# Fitting a minibinder to a bacterial STAS/SEC14 domain-containing protein

A tyrosine flanked by glutamates marks one end of this site on a bacterial STAS/SEC14 domain-containing protein. From there, the helical surface runs past leucines and more glutamates to a methionine-containing hydrophobic patch.

Target sequence: MNTIKIKVSPLDLLQAIQQLSQPELDQFIETFLQFKAQKIAPNLSKQESELLLKINQDLPLELQHQYQILIEKRHQETLTESEYEQLLELTEQVEKYQAQRMEYLTQLAQIRQVSLTTLITQMGVKSINND

Starting 94-residue minibinder: MRRFRRDDGDDDDDDEYLERLAKKQAKKRAERLAGVFPLILENLEASGVSPEIIIILIIIFIIIIIYSYYYPEDGKYWWILENILVLLAARPRR

Predicted starting complex, target first:
Amino acid sequence: MNTIKIKVSPLDLLQAIQQLSQPELDQFIETFLQFKAQKIAPNLSKQESELLLKINQDLPLELQHQYQILIEKRHQETLTESEYEQLLELTEQVEKYQAQRMEYLTQLAQIRQVSLTTLITQMGVKSINND
Amino acid sequence: MRRFRRDDGDDDDDDEYLERLAKKQAKKRAERLAGVFPLILENLEASGVSPEIIIILIIIFIIIIIYSYYYPEDGKYWWILENILVLLAARPRR
Repeated sequence: MNTIKIKVSPLDLLQAIQQLSQPELDQFIETFLQFKAQKIAPNLSKQESELLLKINQDLPLELQHQYQILIEKRHQETLTESEYEQLLELTEQVEKYQAQRMEYLTQLAQIRQVSLTTLITQMGVKSINND
Repeated sequence: MRRFRRDDGDDDDDDEYLERLAKKQAKKRAERLAGVFPLILENLEASGVSPEIIIILIIIFIIIIIYSYYYPEDGKYWWILENILVLLAARPRR
């Protein structure tokens, strides 16, 4: 689904732009220059860049630490019922993140026309270690 | 194997709740794997991975799903899967 497109005349746009404050105008100009640069550059480059950002987005460090602590308690069989529930919640978040990253990796592999295995080794992608 | 410490079991409602939560999470894991595993297998088939290895991976995926009903809090299978993919990249192509 594309964004909703609004039809306005060029004159309406000029009138709206003339009413912007200086900071709003500066922000509009910067956004417009980025939009024009994207029209010159191939759309594939933008799509690849967005996938790379999503693939490289890490889980928060505090969540990773909490997950490791609870996994260790599971191995030692010292989890309380509250900690078991917390571990289930954290595991779901970790697995959702890992599944989403794998989907993005398959899309990037298709765009770059390389195998998924080659892409994973080239990027050094690692899951969160729970052992 | 215990999923959590269970000393007296005097709160049967809490035990039942946690078991339902764990099974719900195992079902979510199975749904995610069902969405992701075919994408991985299709990419590997297109890359020339042999049918014998594809079958082995399908068996591993089934084992992961079955095992998740016993250990829904264990997410290390994604790390194992990624290491398998790295190993496949290291072997010579036919």

All structures here are models, and every effect on binding comes from calculation rather than experiment. Each variant alters the running best, initially the starting design, and is compared with it. Substitutions are always in the binder, and the target's residues are labelled as such.

## 1. Around the binder's loop

What does Glu73Asp + Gly75Gln + Lys76Glu + Trp78Phe do?

Prediction: This is expected to be a much weaker binder, with no reliable pose. Glu73 had formed a salt bridge with target Arg74, while Trp78 lay against target Glu95, Gln98 and Ala99. Smaller side chains may fall short of those partners, but no new contacts can be trusted.

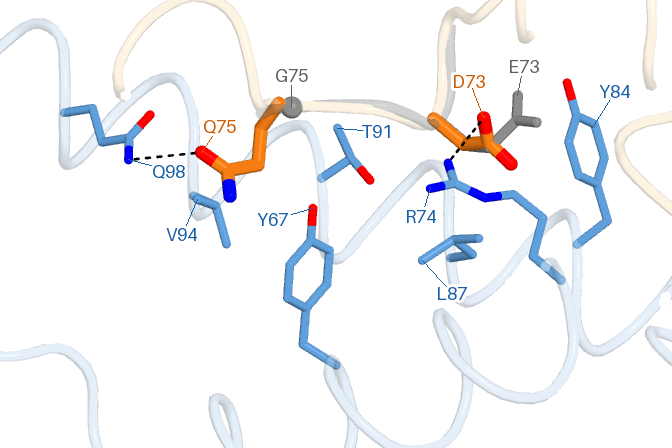
Glu73Asp and Gly75Gln near target Arg74, Tyr84 and Thr91, with old side chains gray, new ones orange and target residues blue. The close-ups each come from a single predicted structure, whose polar contacts are dashed; only those that persist from model to model count as bonds in the text.

## 2. Positions 5, 17 and 74

How does Arg5Lys + Tyr17Arg + Asp74Pro fare?

Prediction: Predicted affinity rises, making this the running best. In the first helix, Arg17 turns a hydrogen bond with target Glu85 into a salt bridge. Asp74 hardly reached the target, whereas the nonpolar Pro74 ring rests against target Tyr67, Ile71 and Thr91. Either could contribute; Lys5 makes no lasting contact.

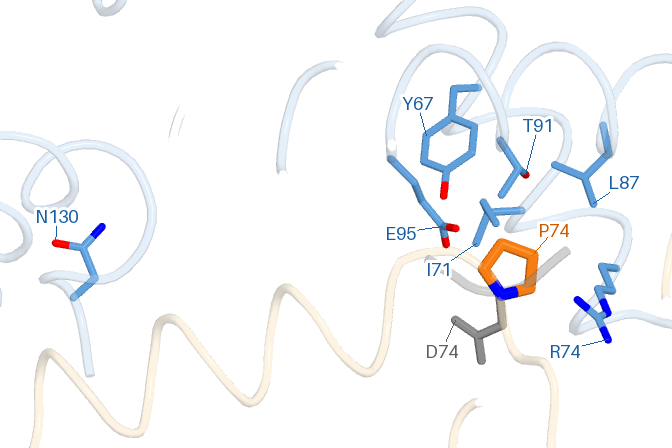
Asp74Pro beside target Tyr67, Ile71 and Thr91.

## 3. First helix and loop

What follows from Asp15Lys + Leu21Ile + Arg32Val + Pro74Asn?

Prediction: The set is computed to be strongly unfavorable, and its placement is uncertain. Valine cannot reproduce Arg32's salt bridge with target Glu92, and polar asparagine replaces the proline's nonpolar surface. These losses may outweigh removing Asp15's negative charge near target Glu81.

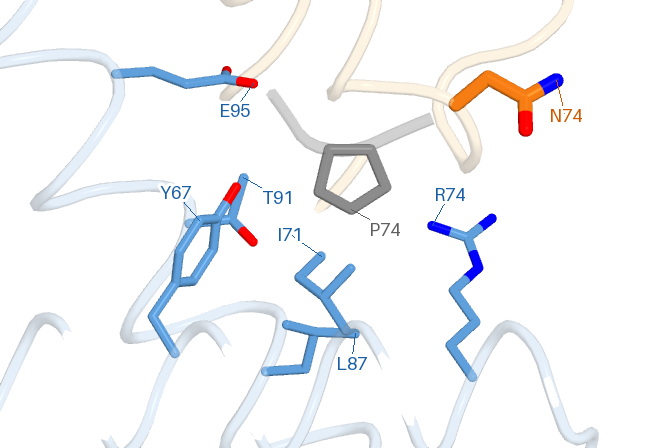
Pro74Asn, overlaid on the earlier pose, near target Tyr67, Ile71 and Thr91.

## 4. Positions 29, 83 and 88

What about Arg29Trp + Asn83Ser + Leu88Ala?

Prediction: Predicted affinity falls sharply. Trp29 still touches target Glu95 but lacks arginine's salt bridge, and binder Gln25 leaves target Leu88. The other two positions had little or no target contact, so lost charge pairing is a plausible cause.

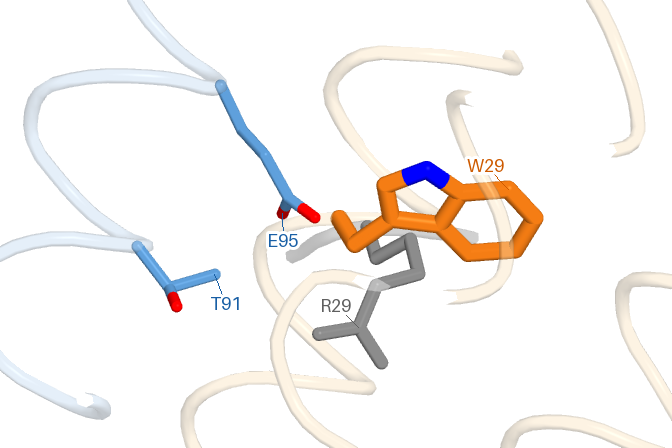
Arg29Trp beside target Thr91 and Glu95.

## 5. The N-terminal loop

How does Phe4Tyr + Asp7Glu compare?

Prediction: The pair is predicted to boost binding and is carried forward. Phe4 had no persistent contact in the running best, while Tyr4 settles against target Leu79, Glu81 and Tyr84. A ring with a hydroxyl may suit this partly polar surface. Glu7 only grazes target Thr80.

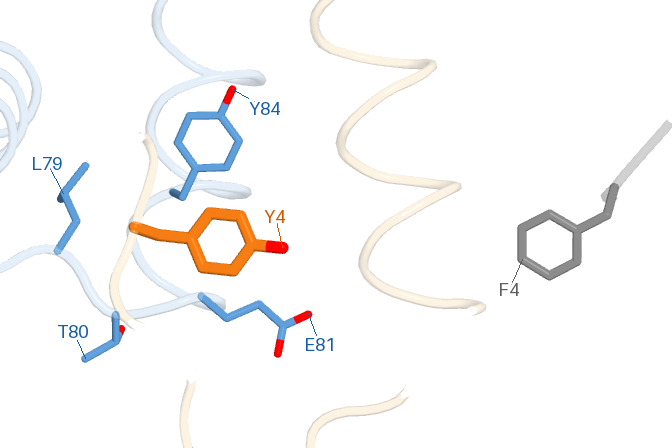
Phe4Tyr by target Leu79, Glu81 and Tyr84, with the old binder overlaid on the new pose.

## 6. Positions 43 and 73

What happens with Asn43Gln + Glu73Asp?

Prediction: This is expected to reduce affinity. Asn43, in the first helix, hydrogen-bonded to the backbone of target Val114 and Leu116. Here the longer Gln43 lies against target Thr106 instead, and losing those bonds may be the cost. Position 73 is marginal before and after.

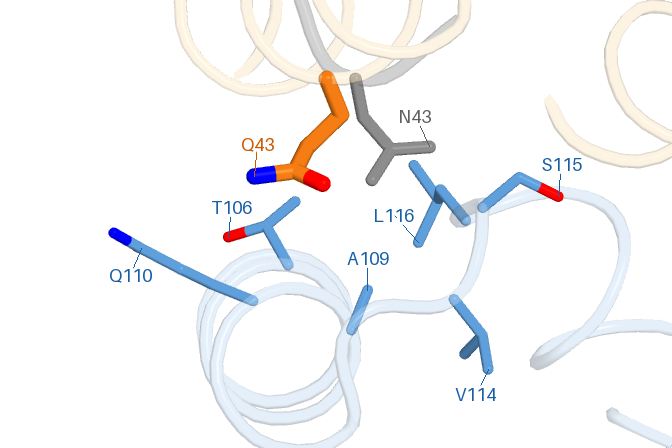
Asn43Gln near target Thr106, Val114 and Leu116.

## 7. Positions 4, 17, 73 and 79

Where does Tyr4Phe + Arg17Tyr + Glu73Asp + Trp79Arg lead?

Prediction: It is predicted to diminish binding greatly. Phe4 loses the tyrosine's packing, and Tyr17 trades the salt bridge to target Glu85 for a hydrogen bond. Both reversals fit the earlier gains, although position 79 also shifts from target Asn129 to Asp131.

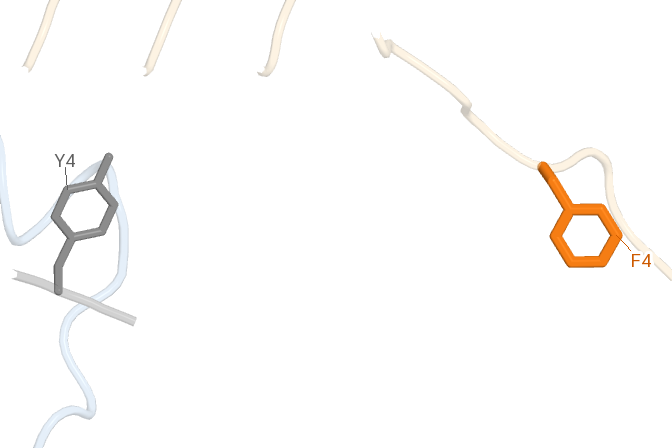
Tyr4Phe, with the old binder overlaid on the new pose and no target residue near enough to draw.

## 8. Positions 74 and 86

What is the effect of Pro74Asp + Val86Ala?

Prediction: A weaker binder is expected. Pro74, by now against target Leu87 and Thr91, gives way to an aspartate that only brushes target Arg74. Position 86 has no stable contact either way, which suggests the lost proline packing matters.

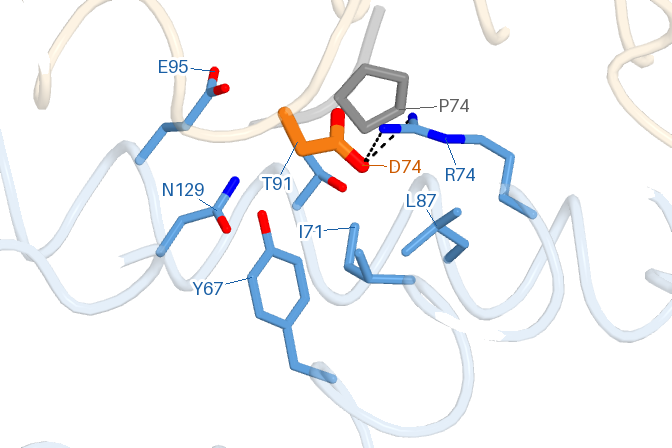
Pro74Asp near target Arg74, Leu87 and Thr91.

## 9. Positions 40, 72, 74 and 78

How does Ile40Val + Pro72Gln + Pro74Met + Trp78Tyr perform?

Prediction: Predicted affinity falls steeply, and no dependable pose emerges. Valine offers less bulk where Ile40 met target Met102 and Leu116, and tyrosine is smaller than Trp78. Removing two prolines may also loosen the loop, but these causes cannot be separated.

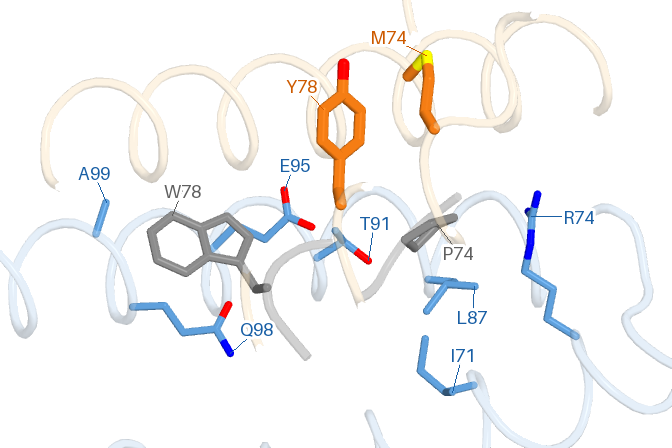
Pro74Met and Trp78Tyr, overlaid on the earlier pose, near target Leu87, Thr91 and Gln98.

## 10. Positions 29, 43 and 89

What comes of Arg29Asp + Asn43Ser + Ala89Val?

Prediction: The combination is computed to be highly unfavorable. Asp29 puts a negative charge beside target Glu95, replacing attraction with likely repulsion. Ser43 gives up the hydrogen bonds to the target backbone, while Val89 keeps alanine's contact with target Thr117.

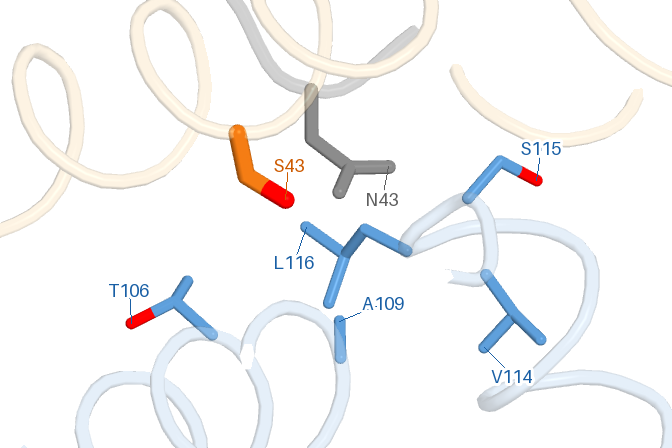
Asn43Ser near target Thr106, Val114 and Leu116.

## 11. Positions 7, 14 and 18

What does Glu7Ser + Asp14Lys + Leu18Arg change?

Prediction: It is expected to reduce affinity. Lys14 removes a like charge near target Glu81, and Arg18 forms a salt bridge with that glutamate. However, Leu18's packing on target Glu81 and Glu85 disappears, and binder Tyr4 leaves target Leu79 and Glu81. The added charge pairing apparently cannot compensate.

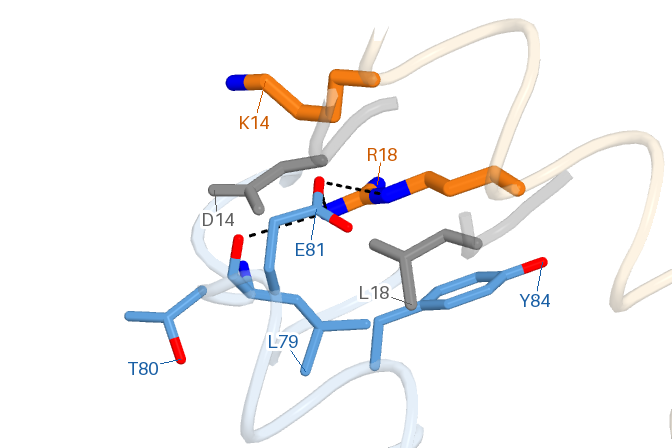
Leu18Arg and Asp14Lys by target Leu79, Glu81 and Tyr84, with the old binder overlaid on the new pose.

## 12. Positions 15, 75, 79 and 92

And Asp15Glu + Gly75Arg + Trp79Asp + Pro92Glu?

Prediction: This is expected to enhance affinity and becomes the running best. Trp79 merely leaned on target Asn129; Asp79 also hydrogen-bonds to target Gln98, Ser127 and the Asn129 backbone. Binder Glu92 adds a hydrogen bond to target Thr117, and Glu15 has little contact with target Glu81. These changes in polar contacts may offset placing Arg75 near the like-charged target Arg74.

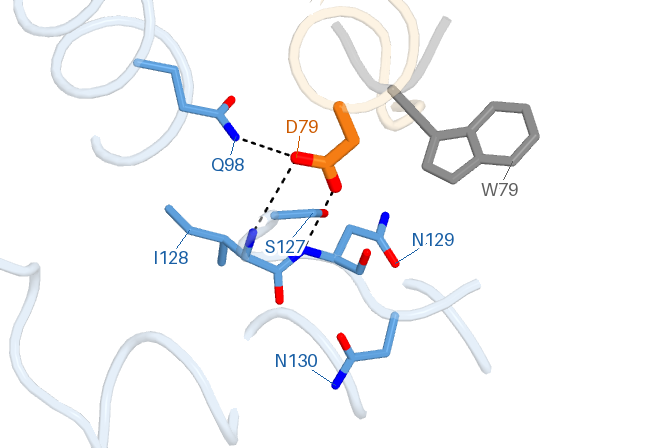
Trp79Asp among target Gln98, Ser127 and Asn129.

## 13. Positions 4, 11, 25 and 44

How does Tyr4Leu + Asp11Glu + Gln25Met + Leu44Ala turn out?

Prediction: Predicted affinity falls. Leu4 loses the tyrosine's broad packing and its hydrogen bond to target Glu81. Met25 still covers target Leu88 and Thr91 but lacks glutamine's bond to the Leu88 backbone. Both positions appear to benefit from a polar tip.

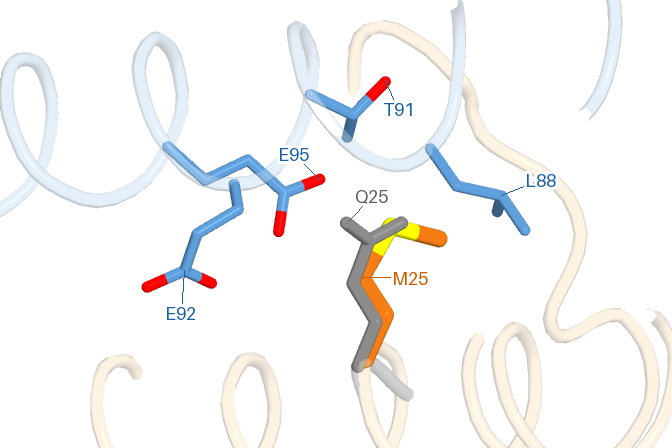
Gln25Met against target Leu88 and Thr91.

## 14. Positions 2, 10, 85 and 89

What results from Arg2Lys + Asp10Asn + Leu85Tyr + Ala89Asp?

Prediction: A far weaker binder is expected. Leu85, in the third helix, nestled among target Met102, Leu116 and Ile120. Tyr85, perhaps too bulky, meets target Thr117 instead, while Asp89 loses alanine's contact there. Asn10's new hydrogen bond to target Glu81 does not rescue the variant.

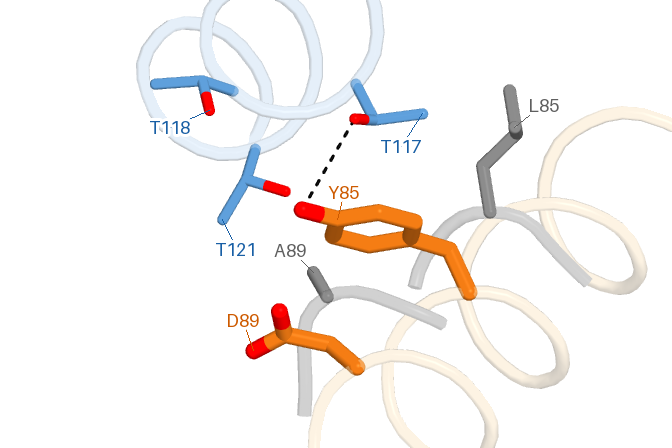
Leu85Tyr and Ala89Asp near target Thr117 and Thr121, with the old binder overlaid on the new pose.

## 15. Neighbors in the first helix

What does Asn43Gln + Leu44Gln do?

Prediction: Predicted affinity is essentially unchanged, so the running best stays. Unlike in variant 6, Gln43 preserves the bonds to the backbone of target Val114 and Leu116, and Gln44 adds one to Leu116. Retaining the bonds may matter more than which amide makes them.

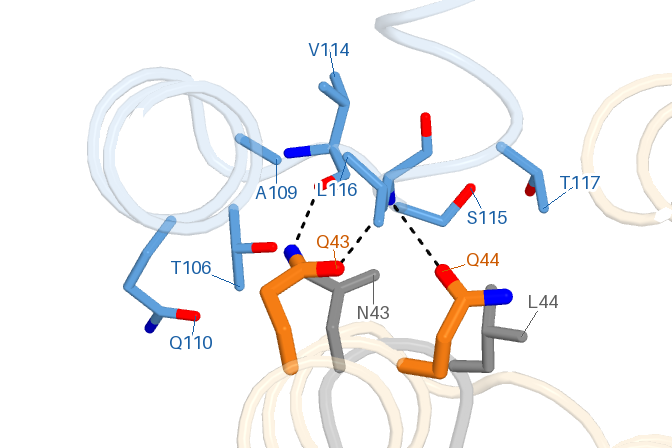
Asn43Gln and Leu44Gln alongside target Val114, Ser115 and Leu116.

## 16. Positions 10, 85 and 89

How does Asp10Lys + Leu85Tyr + Ala89Leu fare?

Prediction: It is predicted to diminish binding severely. Tyr85 scarcely reaches target Met102 and Ile120, Leu89 leaves target Thr117, and Lys10 forms no pair with target Glu81. Larger side chains at 85 and 89 seem to spoil a close fit.

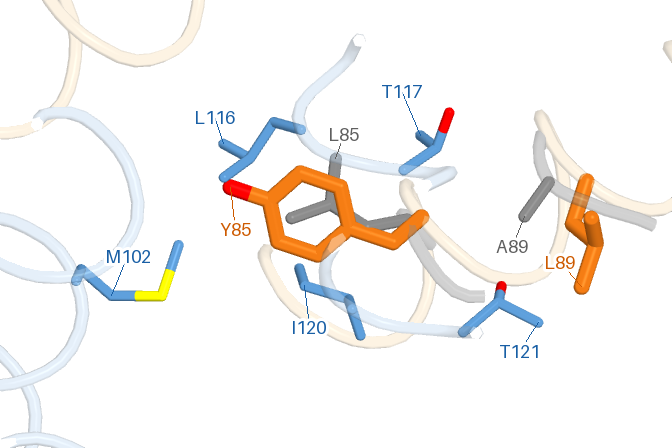
Leu85Tyr and Ala89Leu near target Met102, Thr117 and Ile120.

## 17. Positions 2, 22, 32 and 78

What about Arg2Lys + Ala22His + Arg32Glu + Trp78Tyr?

Prediction: These substitutions are computed to be very unfavorable. Glu32 forfeits the salt bridge to target Glu92 and sits near the like-charged target Glu95. Tyr78 keeps target Gln98 and Met102 but loses Glu95 and Ala99. His22 exchanges packing on target Leu88 for a hydrogen bond to target Tyr84.

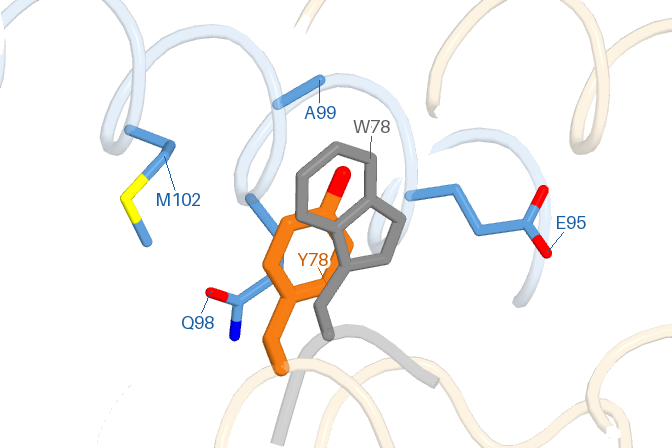
Trp78Tyr by target Glu95, Gln98 and Met102, with the old binder overlaid on the new pose.

## 18. Positions 7, 17 and 32

What follows from Glu7Asp + Arg17Thr + Arg32Lys?

Prediction: Predicted affinity falls a long way. Thr17 loses the salt bridge to target Glu85. Lys32, though still positive, touches target Ala99 without pairing with target Glu92, suggesting that arginine's reach and shape matter alongside its charge.

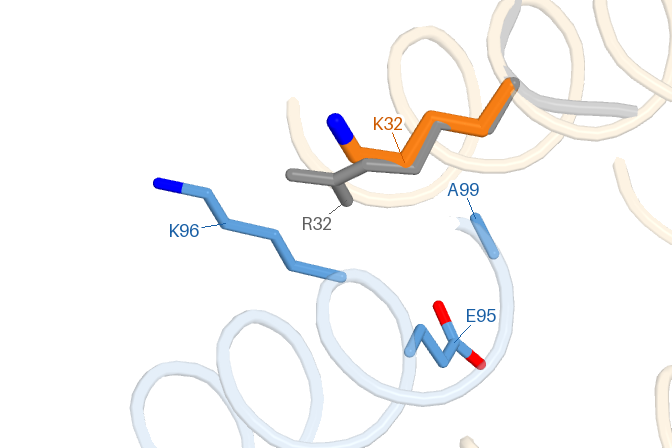
Arg32Lys near target Glu95, Lys96 and Ala99, with the old binder overlaid on the new pose.

## What does this target want from a binder?

Variant 12 is the best overall, combining its substitutions with those of variants 2 and 5. It has a confidently modelled interface and is expected to be a much stronger binder than the starting design.

Final sequence: MRRYKREDGDDDDDEERLERLAKKQAKKRAERLAGVFPLILENLEASGVSPEIIIILIIIFIIIIIYSYYYPEPRKYWDILENILVLLAARERR

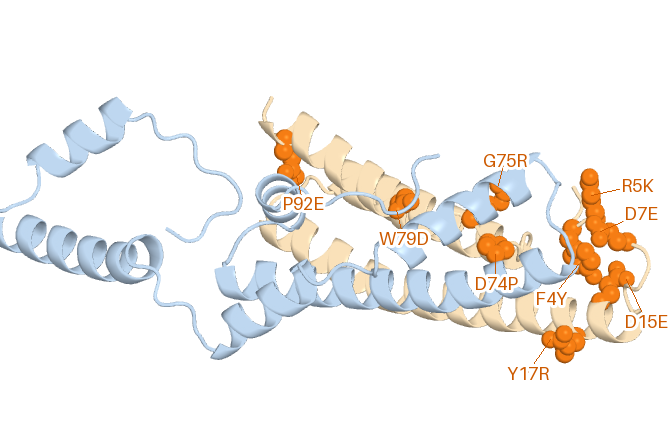
The final complex, with the target pale blue, the binder pale orange and side chains that differ from the start as orange spheres.

Because substitutions came in groups, individual preferences remain inferences. The predictions favor binder Arg17, Arg29 and Arg32 facing target Glu85, Glu95 and Glu92, respectively. They favor close packing from binder Tyr4 and Leu18 around target Tyr84, Pro74 against target Leu87 and Thr91, Trp78 over target Gln98 and Ala99, and Ile40 and Leu85 on the target's Met102 patch, with small Ala89 nearby.

Hydrogen bonds complete the favored interface: amides at binder positions 25 and 43 reach the target backbone, while binder Asp79 and Glu92 engage its polar groups. The predictions argue against acidic residues at 29 or 32, a smaller ring at 78, extra bulk at 85 and 89, and adding positive charge near target Glu81 at the expense of packing.